A binder at this site had to satisfy several kinds of chemistry at once. The target, a Beta-Ig-H3/fasciclin protein from Euryarchaeota, presented nonpolar side chains interspersed with acidic ones across strands, loops and helices. Covering such a surface means burying the greasy parts without stripping water from charges and backbone groups that then find no partner.

The target sequence, possibly one domain of the protein: MKSILATLRESGSFDVFLDLVRTAGMEERLSTEGPYTLFVPDDDAFHEISRPELEAIRRNADRLGDTLNYHIVPGVHSMIDLLGIRTLRSLQGGDLAVEVAPEGVLVNDVAVVEADAWCTNGICHAVSALLLPPVARAVAVHG

The starting binder, a nanobody: QVQLVESGGGLVQPGRSLRLSCAASGYSQSILFIAWYRQAPGKQRELVASIILETLTNYADSVKGRFTISRDNGKNTVYLQMNSLKPEDTAVYYCNVGSRRYWGQGTQVTVSS

Folding the sequences together gives this model.
Amino acid sequence: MKSILATLRESGSFDVFLDLVRTAGMEERLSTEGPYTLFVPDDDAFHEISRPELEAIRRNADRLGDTLNYHIVPGVHSMIDLLGIRTLRSLQGGDLAVEVAPEGVLVNDVAVVEADAWCTNGICHAVSALLLPPVARAVAVHG
Amino acid sequence: QVQLVESGGGLVQPGRSLRLSCAASGYSQSILFIAWYRQAPGKQRELVASIILETLTNYADSVKGRFTISRDNGKNTVYLQMNSLKPEDTAVYYCNVGSRRYWGQGTQVTVSS
Repeated sequence: MKSILATLRESGSFDVFLDLVRTAGMEERLSTEGPYTLFVPDDDAFHEISRPELEAIRRNADRLGDTLNYHIVPGVHSMIDLLGIRTLRSLQGGDLAVEVAPEGVLVNDVAVVEADAWCTNGICHAVSALLLPPVARAVAVHG
Repeated sequence: QVQLVESGGGLVQPGRSLRLSCAASGYSQSILFIAWYRQAPGKQRELVASIILETLTNYADSVKGRFTISRDNGKNTVYLQMNSLKPEDTAVYYCNVGSRRYWGQGTQVTVSS
């Protein structure tokens, strides 16, 4: 059993996400901190976001950090645990909505495509798209 | 590299049974969601049956009581038992894993006298 970071590296299916983690300076978090539940987009999931939008996130350090932390939930939540959970609080502070539907298990309407990759510092679930923090009404509050 | 191989389709008479199989490979973690969809000519692909883990099953109203989805716990194989087949069940049947992410190429089921 390996860390979250090592597990993702060995899979070979998470290269885009790992590049974002490295760019954000968050590799240590995924190797030693936790325990965490990580909802991780695989490389195919990045087909759901345009290249310019992804680059806009990648180049803005605050936005990138917030986006990556939105994928991380404190504690270990296996897939069977998730069947009984409706809301999880991310490290970013925003909530993730969990829905069990005939078509699958959804996190913010994004499908869980593979589940229960156990790691030394948590558990990983692969998702079908990058999870974006809600556009904060903070813009409306400030303006 | 997830690969799905469907089998068990064919031509059958109304009232007969077929059993479809889907073998999944290249999956390194637990398969959470497995489903059968079908698409008849000129229609949209529709969910027929799904199973989440080993516990939560769902069926389209048109197949309830006739079709049963199941999985082999020691293997990444899922089955669709189709009983009391009707001409309206004629379609290409697709195995789906990962909530519409991974698809097989489909197997034809034709119900005709």

Every structure and every effect on binding described here came from computation, not experiment. Residues are numbered sequentially along each chain, not by an antibody scheme. Each variant was made from the best design up to that point, the baseline, and compared with it.

## Variant 1: Q29F

Gln29, in the binder's CDR1, lay against Glu114 and Ala117 on a target strand. Once Q29F was in the sequence, predicted affinity was far higher, and this variant became the baseline.

The ring kept both neighbours and also reached the target's Phe14, Val40, Ala115, Cys124, His125 and Ala126, while its backbone hydrogen-bonded to Glu114. Next door, binder Ser28 gained hydrogen bonds to target Ser11 and Ser13. Phenylalanine probably filled a largely nonpolar pocket for which the glutamine amide was poorly suited.

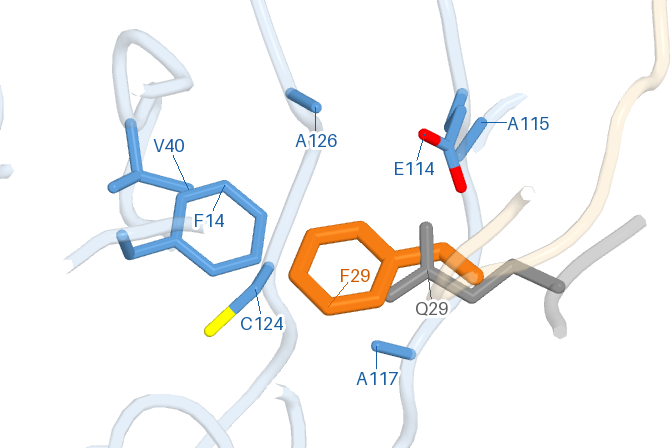
Q29F, with the old side chain in gray, the new one in orange, and target residues including Phe14, Val40 and Cys124 in blue. Only one of the repeated predictions is pictured each time, with dashes for its possible hydrogen bonds; the discussion ignores those that don't recur across predictions.

## Variant 2: F29V

This mutation put a short, branched side chain where binder Phe29 had reached as far as target Phe14 and Cys124. Computed affinity after F29V stood far below that of the baseline, so phenylalanine stayed.

Valine touched only the target's Glu114 and Ala117, as glutamine had, and binder Ser28 lost its hydrogen bonds. Being hydrophobic was apparently not enough without the length to enter the pocket.

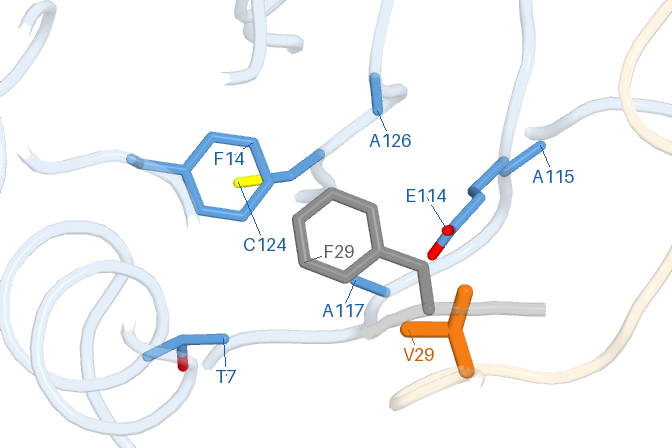
F29V beside target Phe14, Glu114, Ala117 and Cys124.

## Variant 3: F33Y

Phe33, also in CDR1, rested on the target's Glu103 and Gly104, where a loop ran into a strand. With F33Y, the binder was predicted to grip the target better, and the mutation was carried forward.

Tyrosine preserved that packing, extended it to target Pro102, and hydrogen-bonded to the backbone of Pro102 and Glu103. The added hydroxyl likely gave the loop's main chain a polar partner at little steric cost.

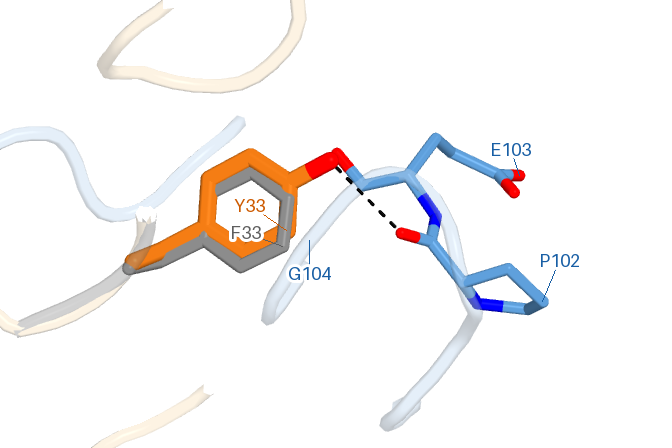
F33Y against target Pro102, Glu103 and Gly104.

## Variant 4: S28N+Y33W

Two CDR1 residues changed together: Ser28, which bonded to target Ser11, Ser13 and Glu114, and Tyr33, which held the Pro102 loop. Once S28N+Y33W was in place, modelled affinity was much lower, and neither mutation was kept.

Asn28 retained the serine's hydrogen bonds and added contact with target Phe14. Trp33 still bonded to the backbone of target Pro102, but lost the packing on that proline and the bond to Glu103. I suspect the bulkier indole fitted the loop poorly, though the pair did not separate the two effects.

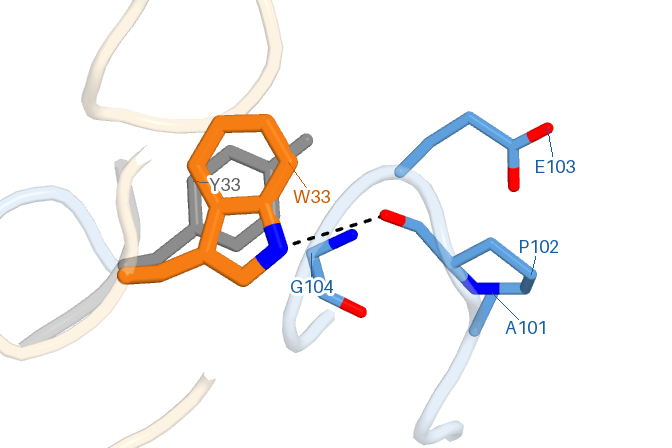
Y33W beside target Ala101, Pro102, Glu103 and Gly104.

## Variant 5: L32I+G98F

Leu32 in CDR1 touched target Met79, Ala115 and Asp116, while Gly98 in CDR3 only grazed target Ala111, Val112 and Val113. Predicted affinity after L32I+G98F fell far below that of the baseline, and the pair was dropped.

Ile32 met the target's Met79, Val105, Val112 and Ala115, and Phe98 lay on its Val113 and Glu114. Meanwhile, binder Phe29 lost target Val40 and His125. Either the new ring or the branching at position 32 may have eased Phe29 out of its best seating.

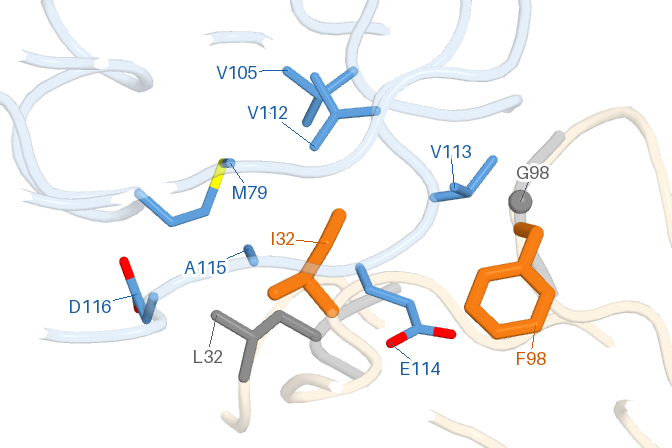
L32I+G98F with target Met79, Val105 and the stretch from Val112 to Asp116.

## Variant 6: L56I

Leu56 in CDR2 made only glancing contact with target Leu83 and Val100. With L56I, the binder's modelled grip was about the same, and the baseline stood.

Isoleucine settled against Leu83 on a target helix. That contact was presumably too peripheral for the choice between two similar side chains to matter.

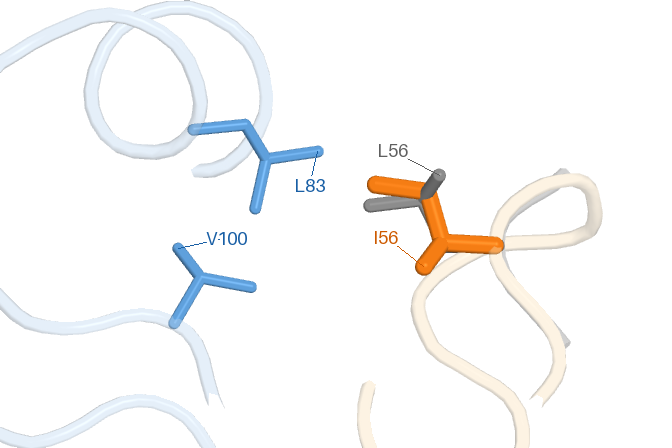
L56I near target Leu83 and Val100.

## Variant 7: S50V

Ser50 in CDR2 hydrogen-bonded to the backbone of target Pro102. Once S50V was introduced, predicted affinity was lower, so serine was retained.

Valine made no consistent contact with the target, and binder Asn58 also came away from Pro102. The simplest reading is that a small hydroxyl helped to hold this loop in a way that a nonpolar side chain could not.

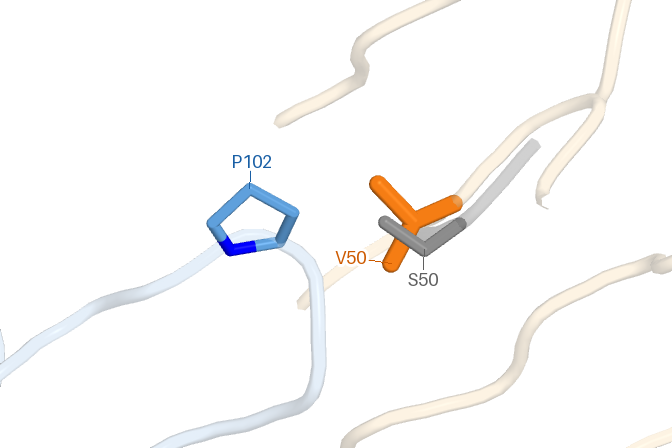
S50V next to target Pro102.

## Variant 8: N58Y

Asn58, further along CDR2, leaned on target Pro102. Computed affinity after N58Y stood level with that of the baseline, and the mutation was not adopted.

Tyrosine lay against the same proline. Aromatic rings often stack well on proline, but this one found no additional partner and seemed to offer no more than asparagine.

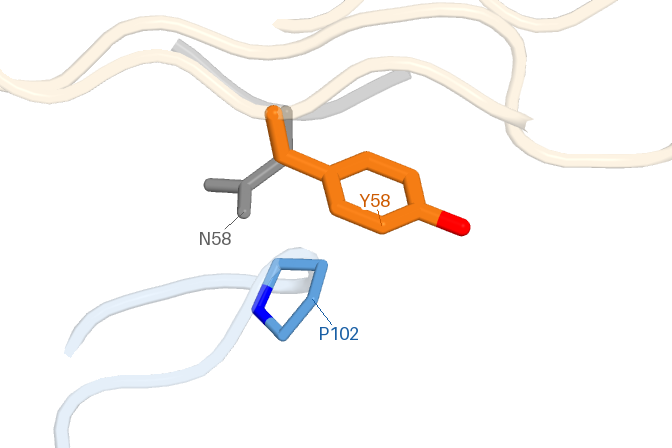
N58Y alongside target Pro102.

## Variant 9: N58F+S99G

Here the binder's Asn58, on target Pro102, changed together with CDR3 Ser99, which bonded to the backbone of target Glu103. With N58F+S99G, the binder was expected to hold the target about as well as before, leaving the baseline in place.

Phe58 covered target Ala101 and Pro102, whereas Gly99 gave up the hydrogen bond and merely brushed target Glu103 and Ala111. Either that bond was worth little or the ring made up for it.

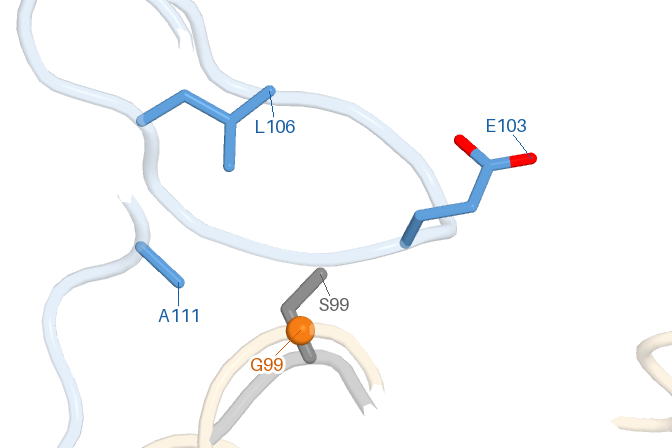
S99G near target Glu103, Leu106 and Ala111.

## Variant 10: L56I+N58F

Both mutations fell in CDR2, where Leu56 skimmed target Leu83 and Val100, and Asn58 touched target Pro102. Once L56I+N58F was in the sequence, predicted affinity was essentially unchanged, and neither was carried forward.

Ile56 met the target's Leu83, and Phe58 its Ala101 and Pro102. Extra nonpolar contact along this flank appeared to bring little net return.

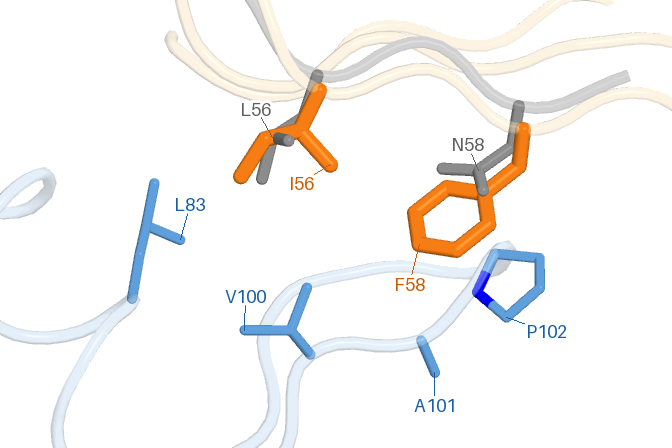
L56I+N58F with target Leu83, Val100, Ala101 and Pro102.

## Variant 11: F29M

Binder Phe29, in the pocket lined by target Phe14, Val40, Cys124 and Ala126, was exchanged for a flexible thioether. Modelled affinity after F29M was on a par with that of the baseline, which kept its phenylalanine.

Methionine reached most of the same target residues, missing Val40 and Ala115, and preserved the backbone bond to Glu114. Taken with glutamine and valine, this suggested that the pocket needed a long nonpolar side chain, but not necessarily an aromatic one.

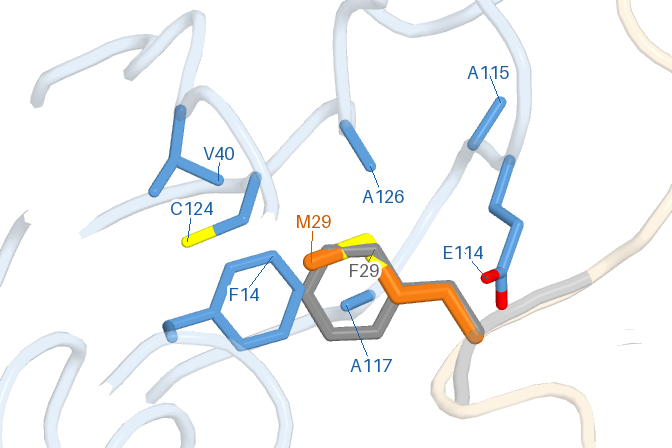
F29M among target Phe14, Val40, Ala117, Cys124 and Ala126.

## Variant 12: S99N

Ser99, the CDR3 partner of the target's Glu103 backbone, became a larger polar residue. With S99N, the binder gripped the target less well in the prediction, and serine stayed.

Asparagine pressed against target Glu103 and Ala111 without making the hydrogen bond. CDR1 contacts shifted too, with Phe29 and Leu32 both losing target Ala115. Since the glycine variant had also lacked the bond without a penalty, added bulk seemed the likelier cause.

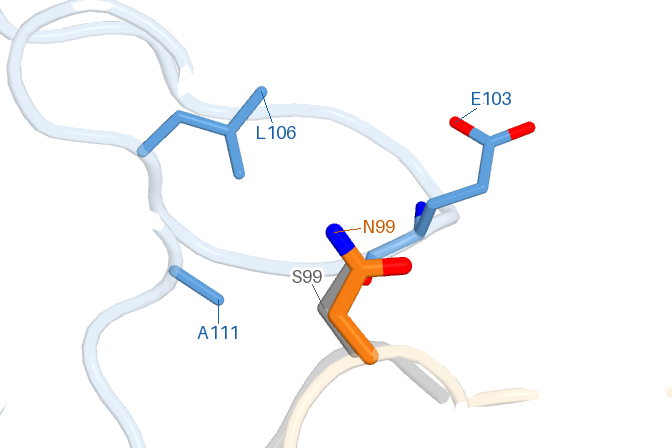
S99N beside target Glu103, Leu106 and Ala111.

## Variant 13: R101N

Arg101 in CDR3 formed a salt bridge with target Asp42 and lay against target Asp44, Val113 and Ser128. Once R101N was made, computed affinity was far lower, and arginine was retained.

Asparagine scarcely reached the target's Asp44 and Glu48, and binder Phe29 lost some pocket contacts. A short neutral amide could presumably replace neither the charge facing this acidic patch nor the packing of arginine's long stem.

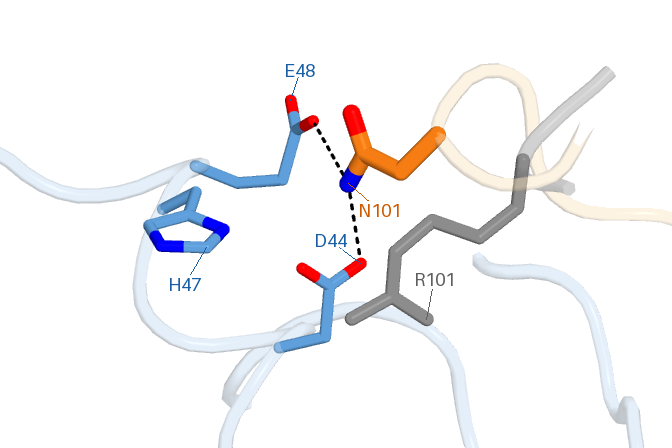
R101N, with the old binder laid onto the new pose, near target Asp44, His47 and Glu48.

## Variant 14: L53M+G98F

Leu53 in CDR2 sat on the target's helical Met79, Ile80 and Leu83, and Gly98 in CDR3 lay at the fringe of target Ala111 to Val113. Predicted affinity after L53M+G98F stood far beneath that of the baseline, and both were discarded.

Met53 lost target Leu83, Phe98 again covered target Val113 and Glu114, and binder Phe29 lost target Val40, Ala115 and His125. Both variants containing G98F thus disturbed the pocket similarly. That cast suspicion on the ring, although it was never tested alone.

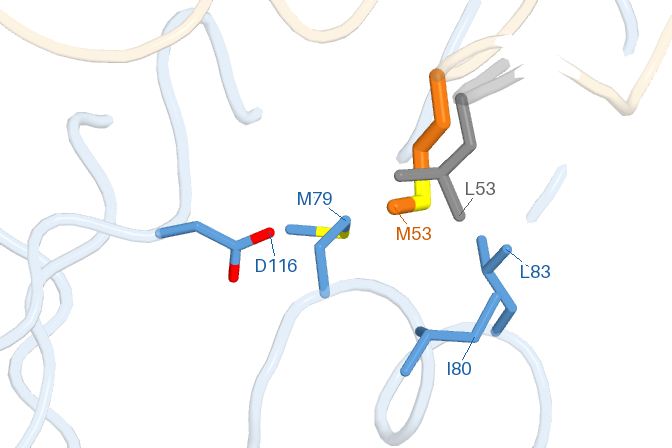
L53M against target Met79, Ile80 and Leu83.

## Variant 15: Y33R

Binder Tyr33 covered target Pro102 to Gly104 and bonded to that loop's backbone. With Y33R, the binder's predicted grip was far worse, so tyrosine remained.

The arginine could not be placed reliably, leaving no contacts to interpret. Loss of the flat ring is a plausible cause, and the nearby charge of target Glu103 evidently did not compensate.

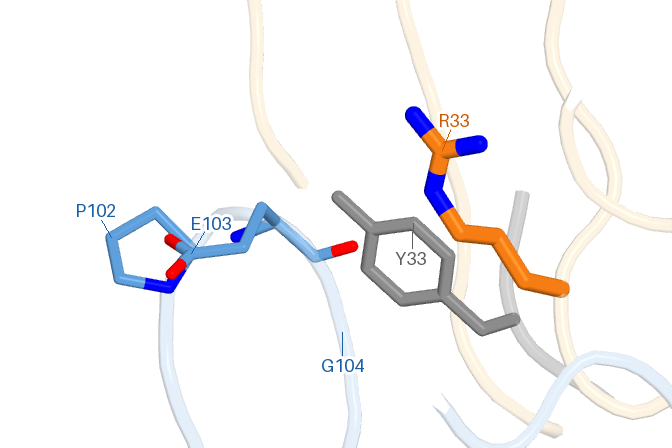
Y33R with target Pro102, Glu103 and Gly104.

## Variant 16: N58F

Binder Asn58, resting on target Pro102, was now changed to phenylalanine by itself. Once N58F was in the sequence, expected affinity was about the same, and the baseline held.

The ring again spanned target Ala101 and Pro102. Its neutrality implied that it had not masked a substantial loss in N58F+S99G, so the hydrogen bond from binder Ser99 was probably dispensable.

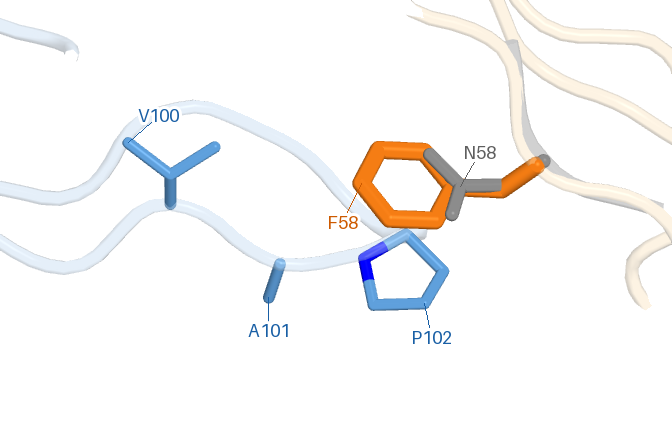
N58F beside target Val100, Ala101 and Pro102.

## Variant 17: L32N+I34M

In CDR1, Leu32 touched target Met79, Ala115 and Asp116, while Ile34 had no lasting contact with the target. Computed affinity after L32N+I34M stood above that of the baseline, and both mutations were kept.

Asn32 stayed on target Met79 and Ala115 but left Asp116, and Met34 still made no regular contact. Binder Tyr102 gained a hydrogen bond to target Glu114, while binder Tyr33 lost its bond to target Glu103. These contacts did not clearly explain the gain. Removing a leucine from beside an acid, or repacking beneath the loop, might have helped, but neither mutation could be credited alone.

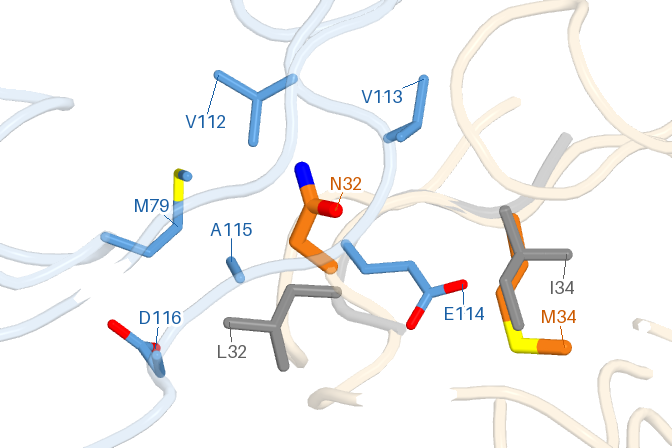
L32N+I34M with target Met79 and the stretch from Val112 to Asp116.

## What the predictions favored

The best design in the series carried Q29F+L32N+F33Y+I34M. It was predicted to bind far better than the starting nanobody, through an interface modelled with confidence.

Its sequence: QVQLVESGGGLVQPGRSLRLSCAASGYSFSINYMAWYRQAPGKQRELVASIILETLTNYADSVKGRFTISRDNGKNTVYLQMNSLKPEDTAVYYCNVGSRRYWGQGTQVTVSS

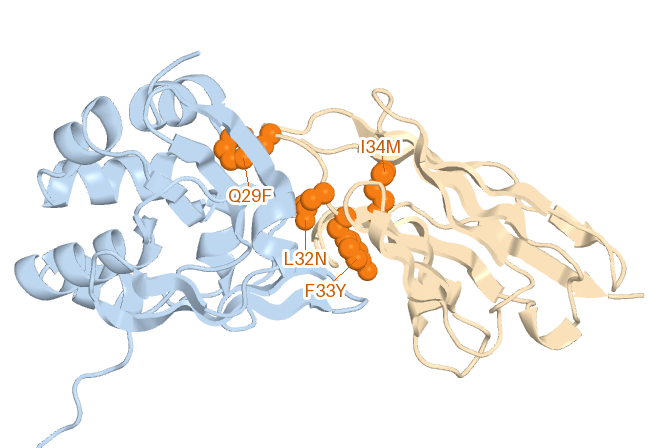
The whole final complex, with the target in pale blue, the binder in pale orange, and side chains that differ from the start as orange spheres.

The predictions favored an interface built around the binder's CDR1. Position 29 needed a long nonpolar side chain, phenylalanine or methionine, in the pocket by target Phe14 and Cys124. On either side, binder Ser28 and Ser30 made backbone hydrogen bonds to target Glu114 and Ala115. The target's Pro102 loop was best served by tyrosine at binder position 33 and serine at 50, both bonding to its main chain. Target Asp42 and Asp44 called for the long, positive Arg101 of CDR3. Binder Asn32 and Met34 were favored as a pair.

The substitutions tried at binder positions 56 and 58 made little difference, and position 99 seemed mainly to need a small residue. The predictions argued against a short or polar side chain at 29, arginine at 33, valine at 50, and giving up the arginine at 101. Tryptophan at 33 and phenylalanine at 98 also looked best avoided, though that evidence came only from paired mutations.